User: Which surface of the target, a DUF7673 family protein from Gammaproteobacteria, does this 64-residue minibinder cover?
Target: ADPIEQDDTQWQRTRAAREAAGLPALVRLFEVAQTHGGQAATVRRFLLGLYNGHAWPMNLNDLRGLDGSTQADVLAVLAMDMSPRREIHHYVAGAEALLRTWGQRRTKKR
Starting binder: SSVWEEFEEELSEGEAKEFYEDKTEEFLLEKIKSGEDYSLAEVLKELRQYFEEKMREFLKRRKS

Modelled complex:
Amino acid sequence: ADPIEQDDTQWQRTRAAREAAGLPALVRLFEVAQTHGGQAATVRRFLLGLYNGHAWPMNLNDLRGLDGSTQADVLAVLAMDMSPRREIHHYVAGAEALLRTWGQRRTKKR
Amino acid sequence: SSVWEEFEEELSEGEAKEFYEDKTEEFLLEKIKSGEDYSLAEVLKELRQYFEEKMREFLKRRKS
Repeated sequence: ADPIEQDDTQWQRTRAAREAAGLPALVRLFEVAQTHGGQAATVRRFLLGLYNGHAWPMNLNDLRGLDGSTQADVLAVLAMDMSPRREIHHYVAGAEALLRTWGQRRTKKR
Repeated sequence: SSVWEEFEEELSEGEAKEFYEDKTEEFLLEKIKSGEDYSLAEVLKELRQYFEEKMREFLKRRKS
């Protein structure tokens, strides 16, 4: 294999450790995002920012409003998504529909 | 690339998970404090560079 393929394989091996924490965390974040309450909006914005970072910039100070377990889940997802196997909406059933709905809601307010 | 291989060889899955969580939190502290808006696409690109730097530092200390 050439050096580029070896680098990709190395990333794939280290990716498994990050996915072991990141995928369950991502599932939990999609669950929080569907709740009512203050942290749901912050989590929706975070997920929108991962889905389309150019359209949905985020004030990261808002993460301070999340409870500790949700903060830990955000950290795990970021560590996974810096070199993901797939886009986040492909890991969670129904995620793309939720993201599109949340994006339309914010667009309507503007 | 070789830093990621060396890192993987030195740590268990649980130790690696803790490292990733700790370094992500450290990386985000200044961005959280700034109060500015960020593109998460750019944040993730910078985070990868930060991890590589911290992995090199970790391996250097472990070997000395």

Expert: It covers a helical face rich in leucine and methionine, including target L50, L60, L78 and M82. On one side lies a more polar helix carrying T14 and R18, and on the other a loop around M58. The structures and binding changes described here are all computed, with nothing measured.

User: Binder L28, in helix 2, rests against target L78. What does L28K do?

Expert: The mutant is predicted to bind far more weakly, and no reliable bound arrangement emerges. Lysine probably pays heavily for bringing a charge into a leucine patch.

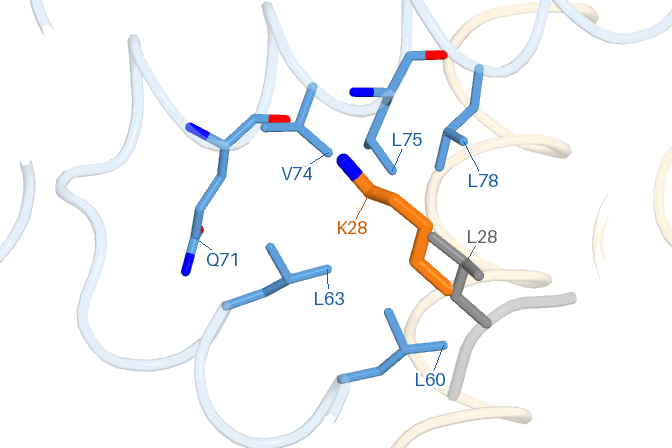
L28K overlaid on the parent's pose near target L60, L75 and L78, with the old side chain gray, the new one orange and target residues blue. Dashes in these pictures mark polar contacts in a single prediction; the description keeps to bonds found in a majority of the models.

User: What about D37Q+V43I+L44I+L47E? Binder D37 contacts target M58 and N59, V43 grazes L60, and L44 and L47 share L78 and M82, with L44 also reaching D81.

Expert: Computed binding drops sharply, and the complex becomes uncertain. Burying glutamate against hydrophobic side chains is a plausible cause, though four simultaneous mutations cannot be separated.

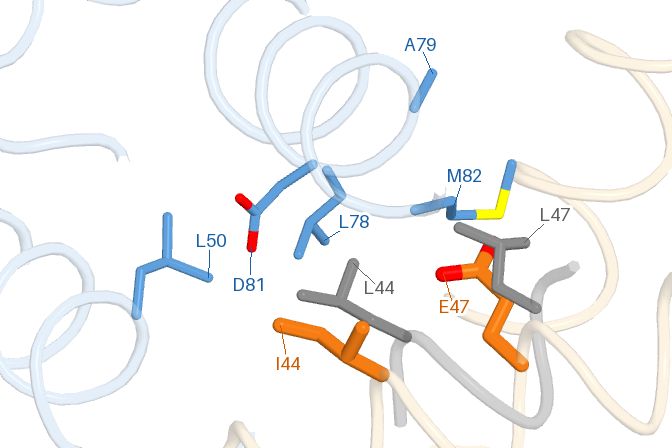
L44I and L47E beside target L78, D81 and M82.

User: And L28Q+L44K, replacing two leucines that both touch target L78?

Expert: This is expected to reduce affinity greatly. The binder's placement is too doubtful to read contacts from, but two polar side chains would presumably cover that leucine poorly.

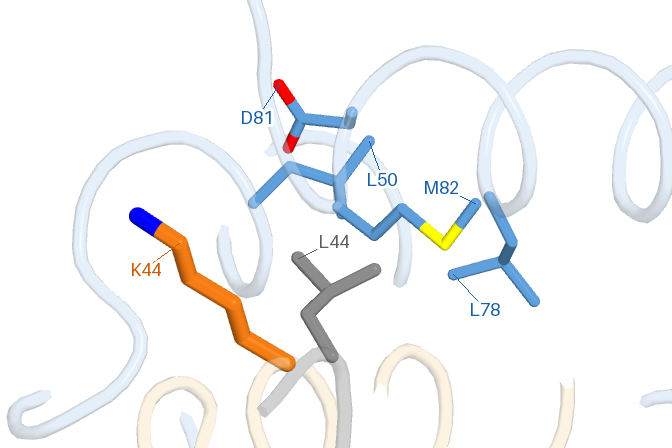
L44K overlaid on the parent's pose near target L50, L78, D81 and M82.

User: In E13A+E25R+L28F+R48I, the old residues touch target A17, L75, L78 and the W11/M82 pair, respectively. How does it fare?

Expert: It is predicted to weaken binding severely, leaving no trustworthy complex. Phenylalanine preserves hydrophobicity at binder position 28 but may be too bulky; the other mutations could equally be responsible.

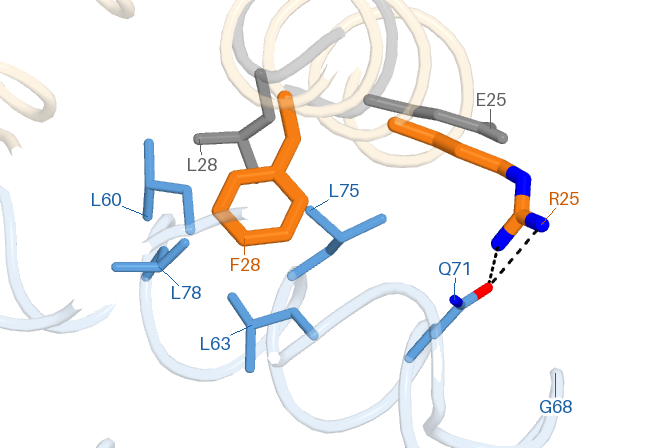
L28F and E25R near target L60, L75 and L78.

User: Next is E25W+D37Q+L44W+F51I. Binder E25 meets target L75, D37 the M58 loop, L44 the L78 patch, and F51 meets M82.

Expert: Computed binding goes far down, and the binder finds no convincing position. Tryptophan may overfill the space that binder L44 occupies, although nothing isolates that effect.

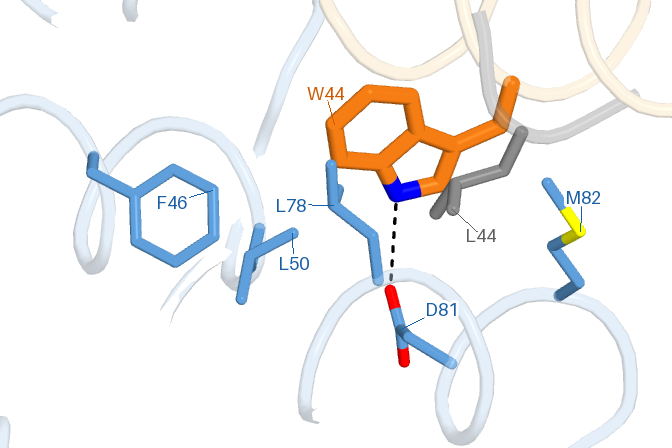
L44W among target F46, L50, L78, D81 and M82.

User: What if F51T alone replaces the helix 3 ring lying against target M82?

Expert: That mutant is predicted to bind more tightly and becomes the parent sequence. Threonine still touches M82. Binder Y20 now reaches it too, W4 gains target S83, and E8 forms a salt bridge with target R18, while E5 loses target Q10. A smaller side chain may let the helices settle more closely.

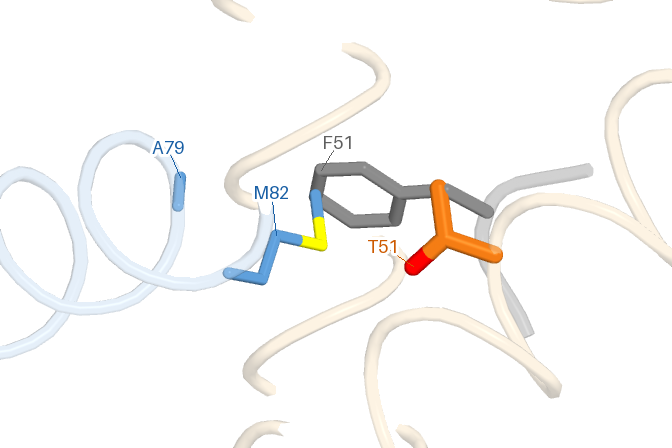
F51T beside target A79 and M82.

User: What about K17I+T24Y+D37Q+S39T? Binder K17 touches target A21, T24 lies against L75 and L78, D37 contacts M58 and N59, and S39 hydrogen-bonds to the G53 backbone.

Expert: Affinity is expected to fall a long way. Binder I17 only brushes target A17, and Y24 shifts to A79 and M82. The binder's loop gains contacts around target G53 and H54, but the salt bridge to R18 disappears. Tyrosine's bulk may displace the binder, though its share is unknown.

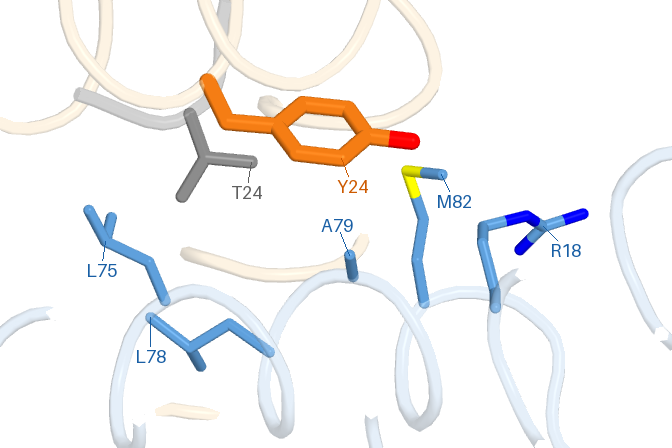
T24Y near target L75, L78, A79 and M82.

User: And E9R+D37T? Binder E9 touches target Q10, while D37 leans on M58 and hydrogen-bonds to the N59 backbone.

Expert: The pair is predicted to strengthen binding, so both join the parent sequence. Binder R9 hardly reaches target R13, while T37 gives up the hydrogen bond and nestles against P57 and M58. Its methyl group plausibly suits those nonpolar neighbors, but either mutation could supply the gain.

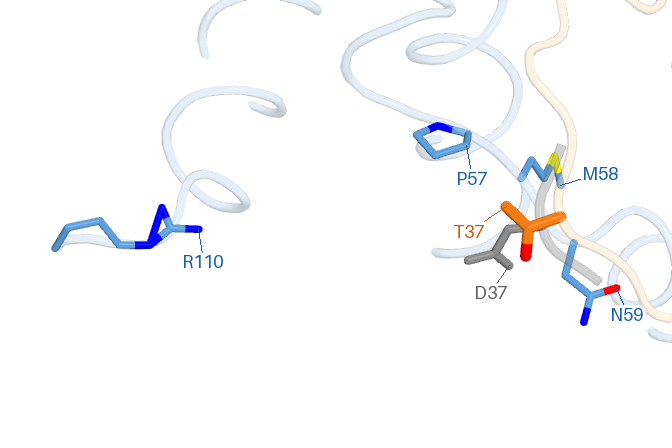
D37T beside target P57, M58 and N59.

User: E8D+Y38V shortens two side chains. Binder E8 touches target T14, and Y38 rests on L60 while pairing backbones with M58. What happens?

Expert: Computed binding goes down. Binder V38 keeps both interactions and D8 gains a salt bridge to target R13, but binder T24 loses L78. A new salt bridge evidently does not guarantee a better prediction.

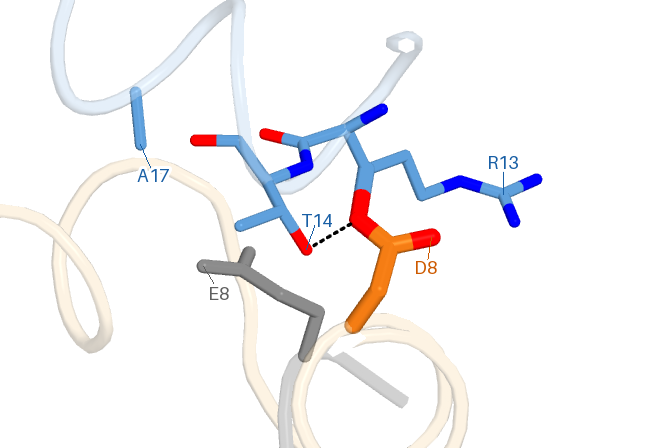
E8D near target R13, T14 and A17.

User: What does E36N do, at a binder loop position that only skims target M58, N59 and L60?

Expert: Predicted binding is essentially unchanged, and the parent sequence stays. Asparagine makes the same glancing contacts, suggesting that this side chain contributes little.

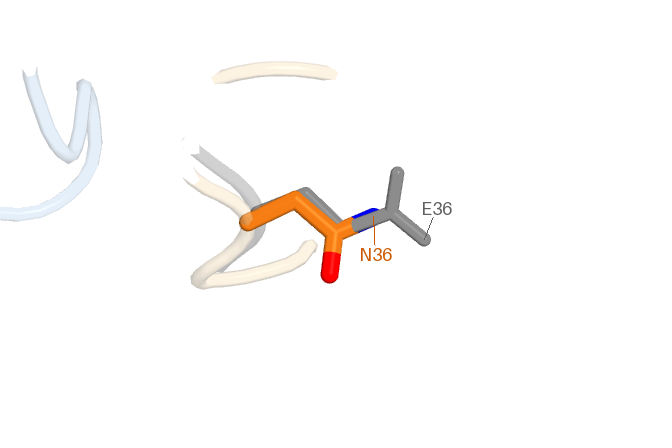
E36N, with no target residue close enough to be drawn.

User: And E5Q+I32N? Binder E5 grazes target Q6 and Q10, while I32 presses against L60 and R64 and makes a backbone hydrogen bond to N61.

Expert: This mutant is predicted to bind more weakly. Binder Q5 has no lasting contact, and N32 retains target L60 and a hydrogen bond to N61 but loses R64. Reduced nonpolar coverage at position 32 seems the likelier cause.

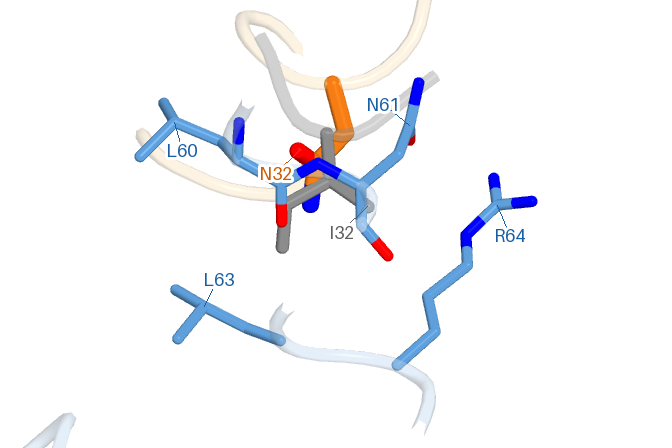
I32N beside target L60, N61 and R64.

User: A16L+L47Y enlarges binder A16, which just brushes target A17, and L47, which sits against L78 and M82. What follows?

Expert: A large loss of affinity is predicted. Binder L16 finds no stable partner, and Y47 trades target L78 for A79 while keeping M82. Binder E13 and K17 also lose their alanine contacts. The ring may fit poorly, or the new leucine may shift helix 2.

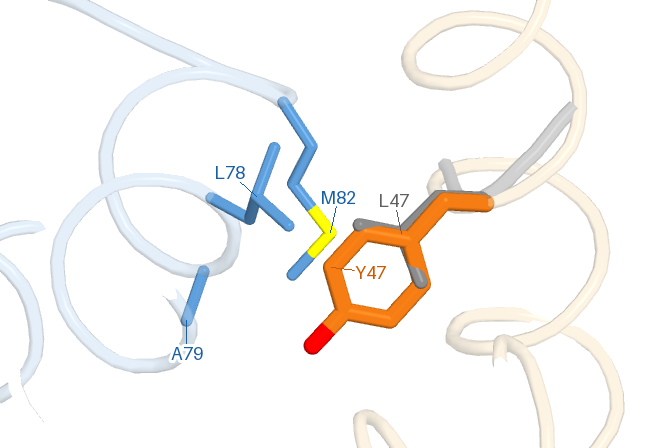
L47Y beside target L78, A79 and M82.

User: What about E13L+Y20F? Binder E13 touches target A16 and A17, and Y20 lies against R18 and M82.

Expert: Computed binding holds about level, so neither is kept. Both replacements retain those partners and F20 adds target T14, although binder W4 loses M82 and T24 loses L78. The tyrosine hydroxyl appears dispensable, at least in this pairing.

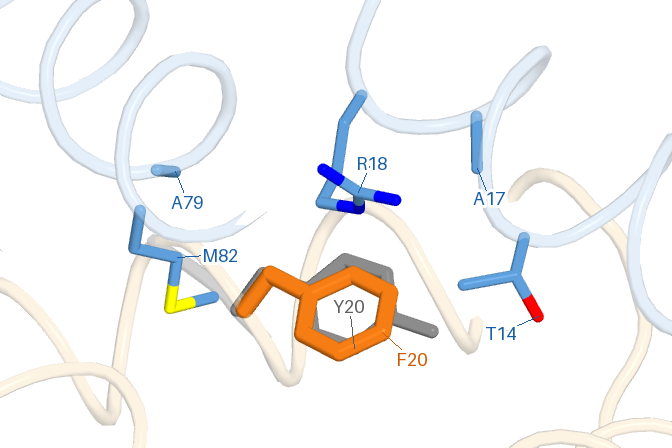
Y20F near target T14, R18 and M82.

User: In L40M+R48Y, binder L40 sits against target F46, G49 and L50, and R48 against M82. How does that go?

Expert: It is expected to reduce affinity. Binder M40 keeps its neighbors and adds target L60, but Y48 moves from M82 to S83, and binder W4 loses R18 and S83. Disturbed packing at that end may outweigh the added contact.

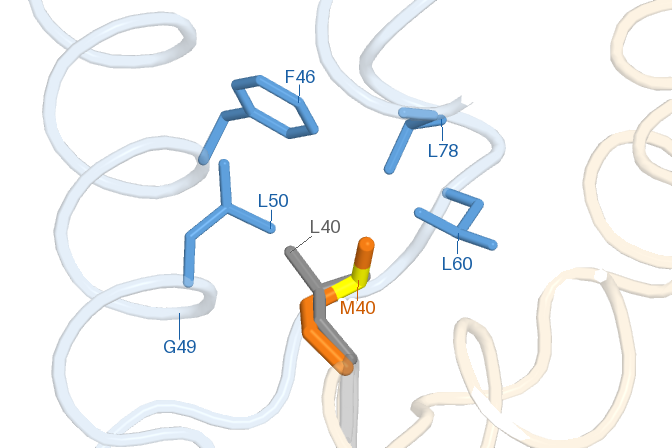
L40M among target F46, G49, L50 and L60.

User: And K17M+S39N? Binder K17 touches target A21, while S39 now only skirts G53, H54 and P57.

Expert: Computed binding goes up, and both enter the parent sequence. Binder M17 lies against target A17 and R18, N39 settles on G53, and E13 gains a salt bridge to R13. Methionine may help by offering a long side chain without a positive charge beside the arginine, though asparagine could also contribute.

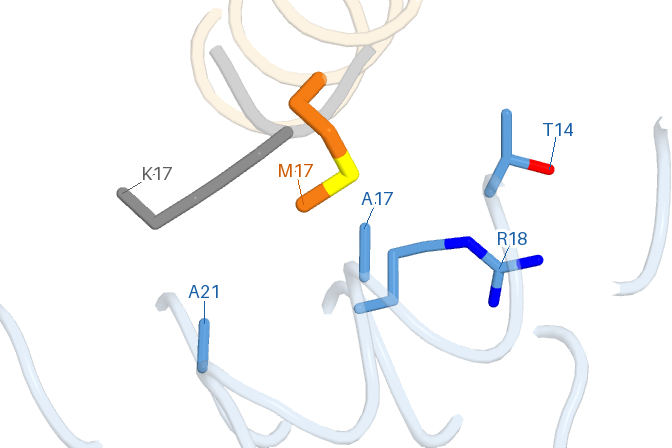
K17M near target A17, R18 and A21.

User: What about E5S+L28I+G35N+E36K? Binder L28 touches target L63, L75 and L78, and the G35 backbone hydrogen-bonds to N59. E5 grazes target W11, and E36 the M58 loop.

Expert: Together they are expected to enhance affinity, and all four carry forward. Binder I28 keeps target L75 and L78, while N35 hydrogen-bonds to N59 and adds contact with N61. S5 and K36 make little or no contact. The asparagine's extra reach and isoleucine's compact nonpolar shape are plausible contributors, but neither is tested alone.

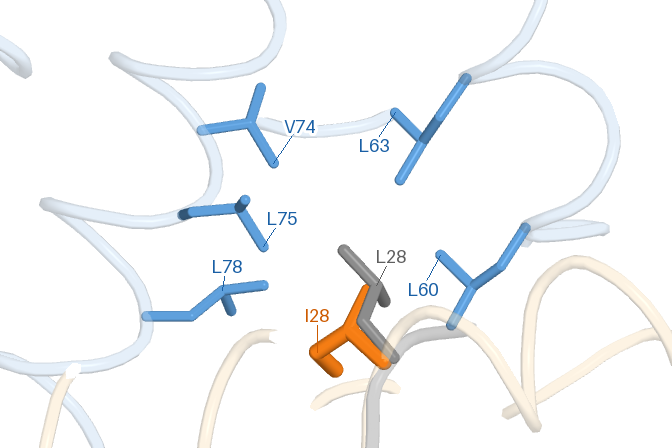
L28I beside target L63, L75 and L78.

User: What does E8D do by itself, now that binder E8 both touches and hydrogen-bonds to target T14?

Expert: It is predicted to weaken binding. Aspartate keeps both interactions, yet binder T24 loses target L78, as it does with E8D+Y38V. The shorter side chain may subtly tilt the binder; the local contacts do not explain the result.

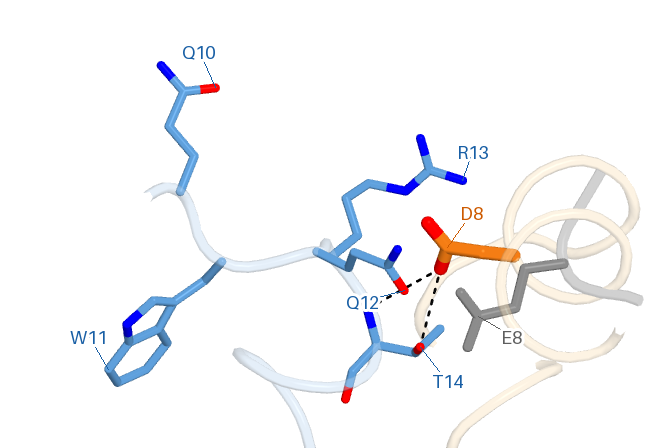
E8D near target Q10, R13 and T14.

User: And E8Y+L47V, replacing that glutamate at target T14 and the leucine against L78 and M82?

Expert: The mutant is predicted to bind much more weakly. Binder Y8 spreads over target Q10, W11 and T14 without the hydrogen bond, and V47 reaches only M82. Binder T24 also loses L78. Uncovering that leucine probably hurts, though tyrosine may share the blame.

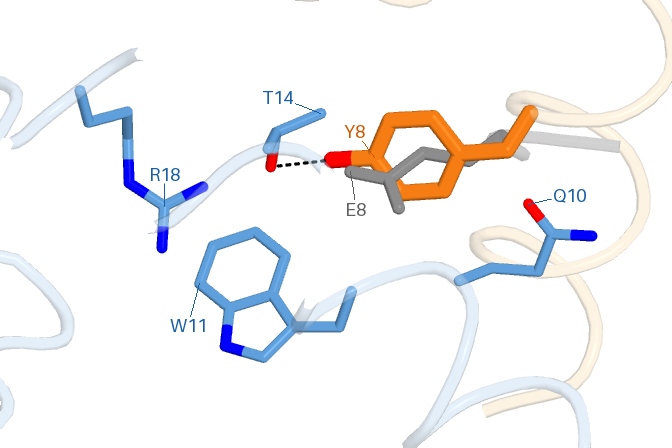
E8Y near target Q10, W11 and T14.

User: Which design comes out best overall?

Expert: It is the parent sequence carrying E5S+E9R+K17M+L28I+G35N+E36K+D37T+S39N+F51T, predicted to bind far more tightly than the start, with a confidently modelled interface.
Final binder: SSVWSEFERELSEGEAMEFYEDKTEEFILEKIKSNKTYNLAEVLKELRQYTEEKMREFLKRRKS

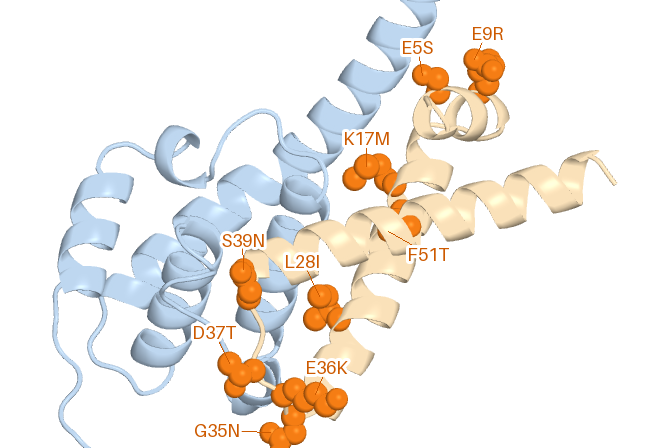
The final complex, with the target pale blue, the binder pale orange and side chains that differ from the start as orange spheres.

User: So what does this target want from a binder?

Expert: The predictions favor medium-sized aliphatic side chains over its hydrophobic face: binder I28 against target L75 and L78, L44 and L47 against L78 and M82, I32 against L60, and L40 against F46 and L50. Binder W4 and an aromatic residue at position 20 span target R18 and M82, while threonine is preferred to phenylalanine at 51.

At the edges, they favor glutamate over aspartate at binder position 8, facing target T14, and designs with methionine at 17. In the loop, binder Y38 pairs backbones with target M58, accompanied by the small, uncharged N35, T37 and N39.

Avoid lysine at binder position 28. More tentatively, since the evidence comes from combined mutations, avoid charged or aromatic replacements at 44 and 47, large rings at 24 and 28, and a polar residue at 32.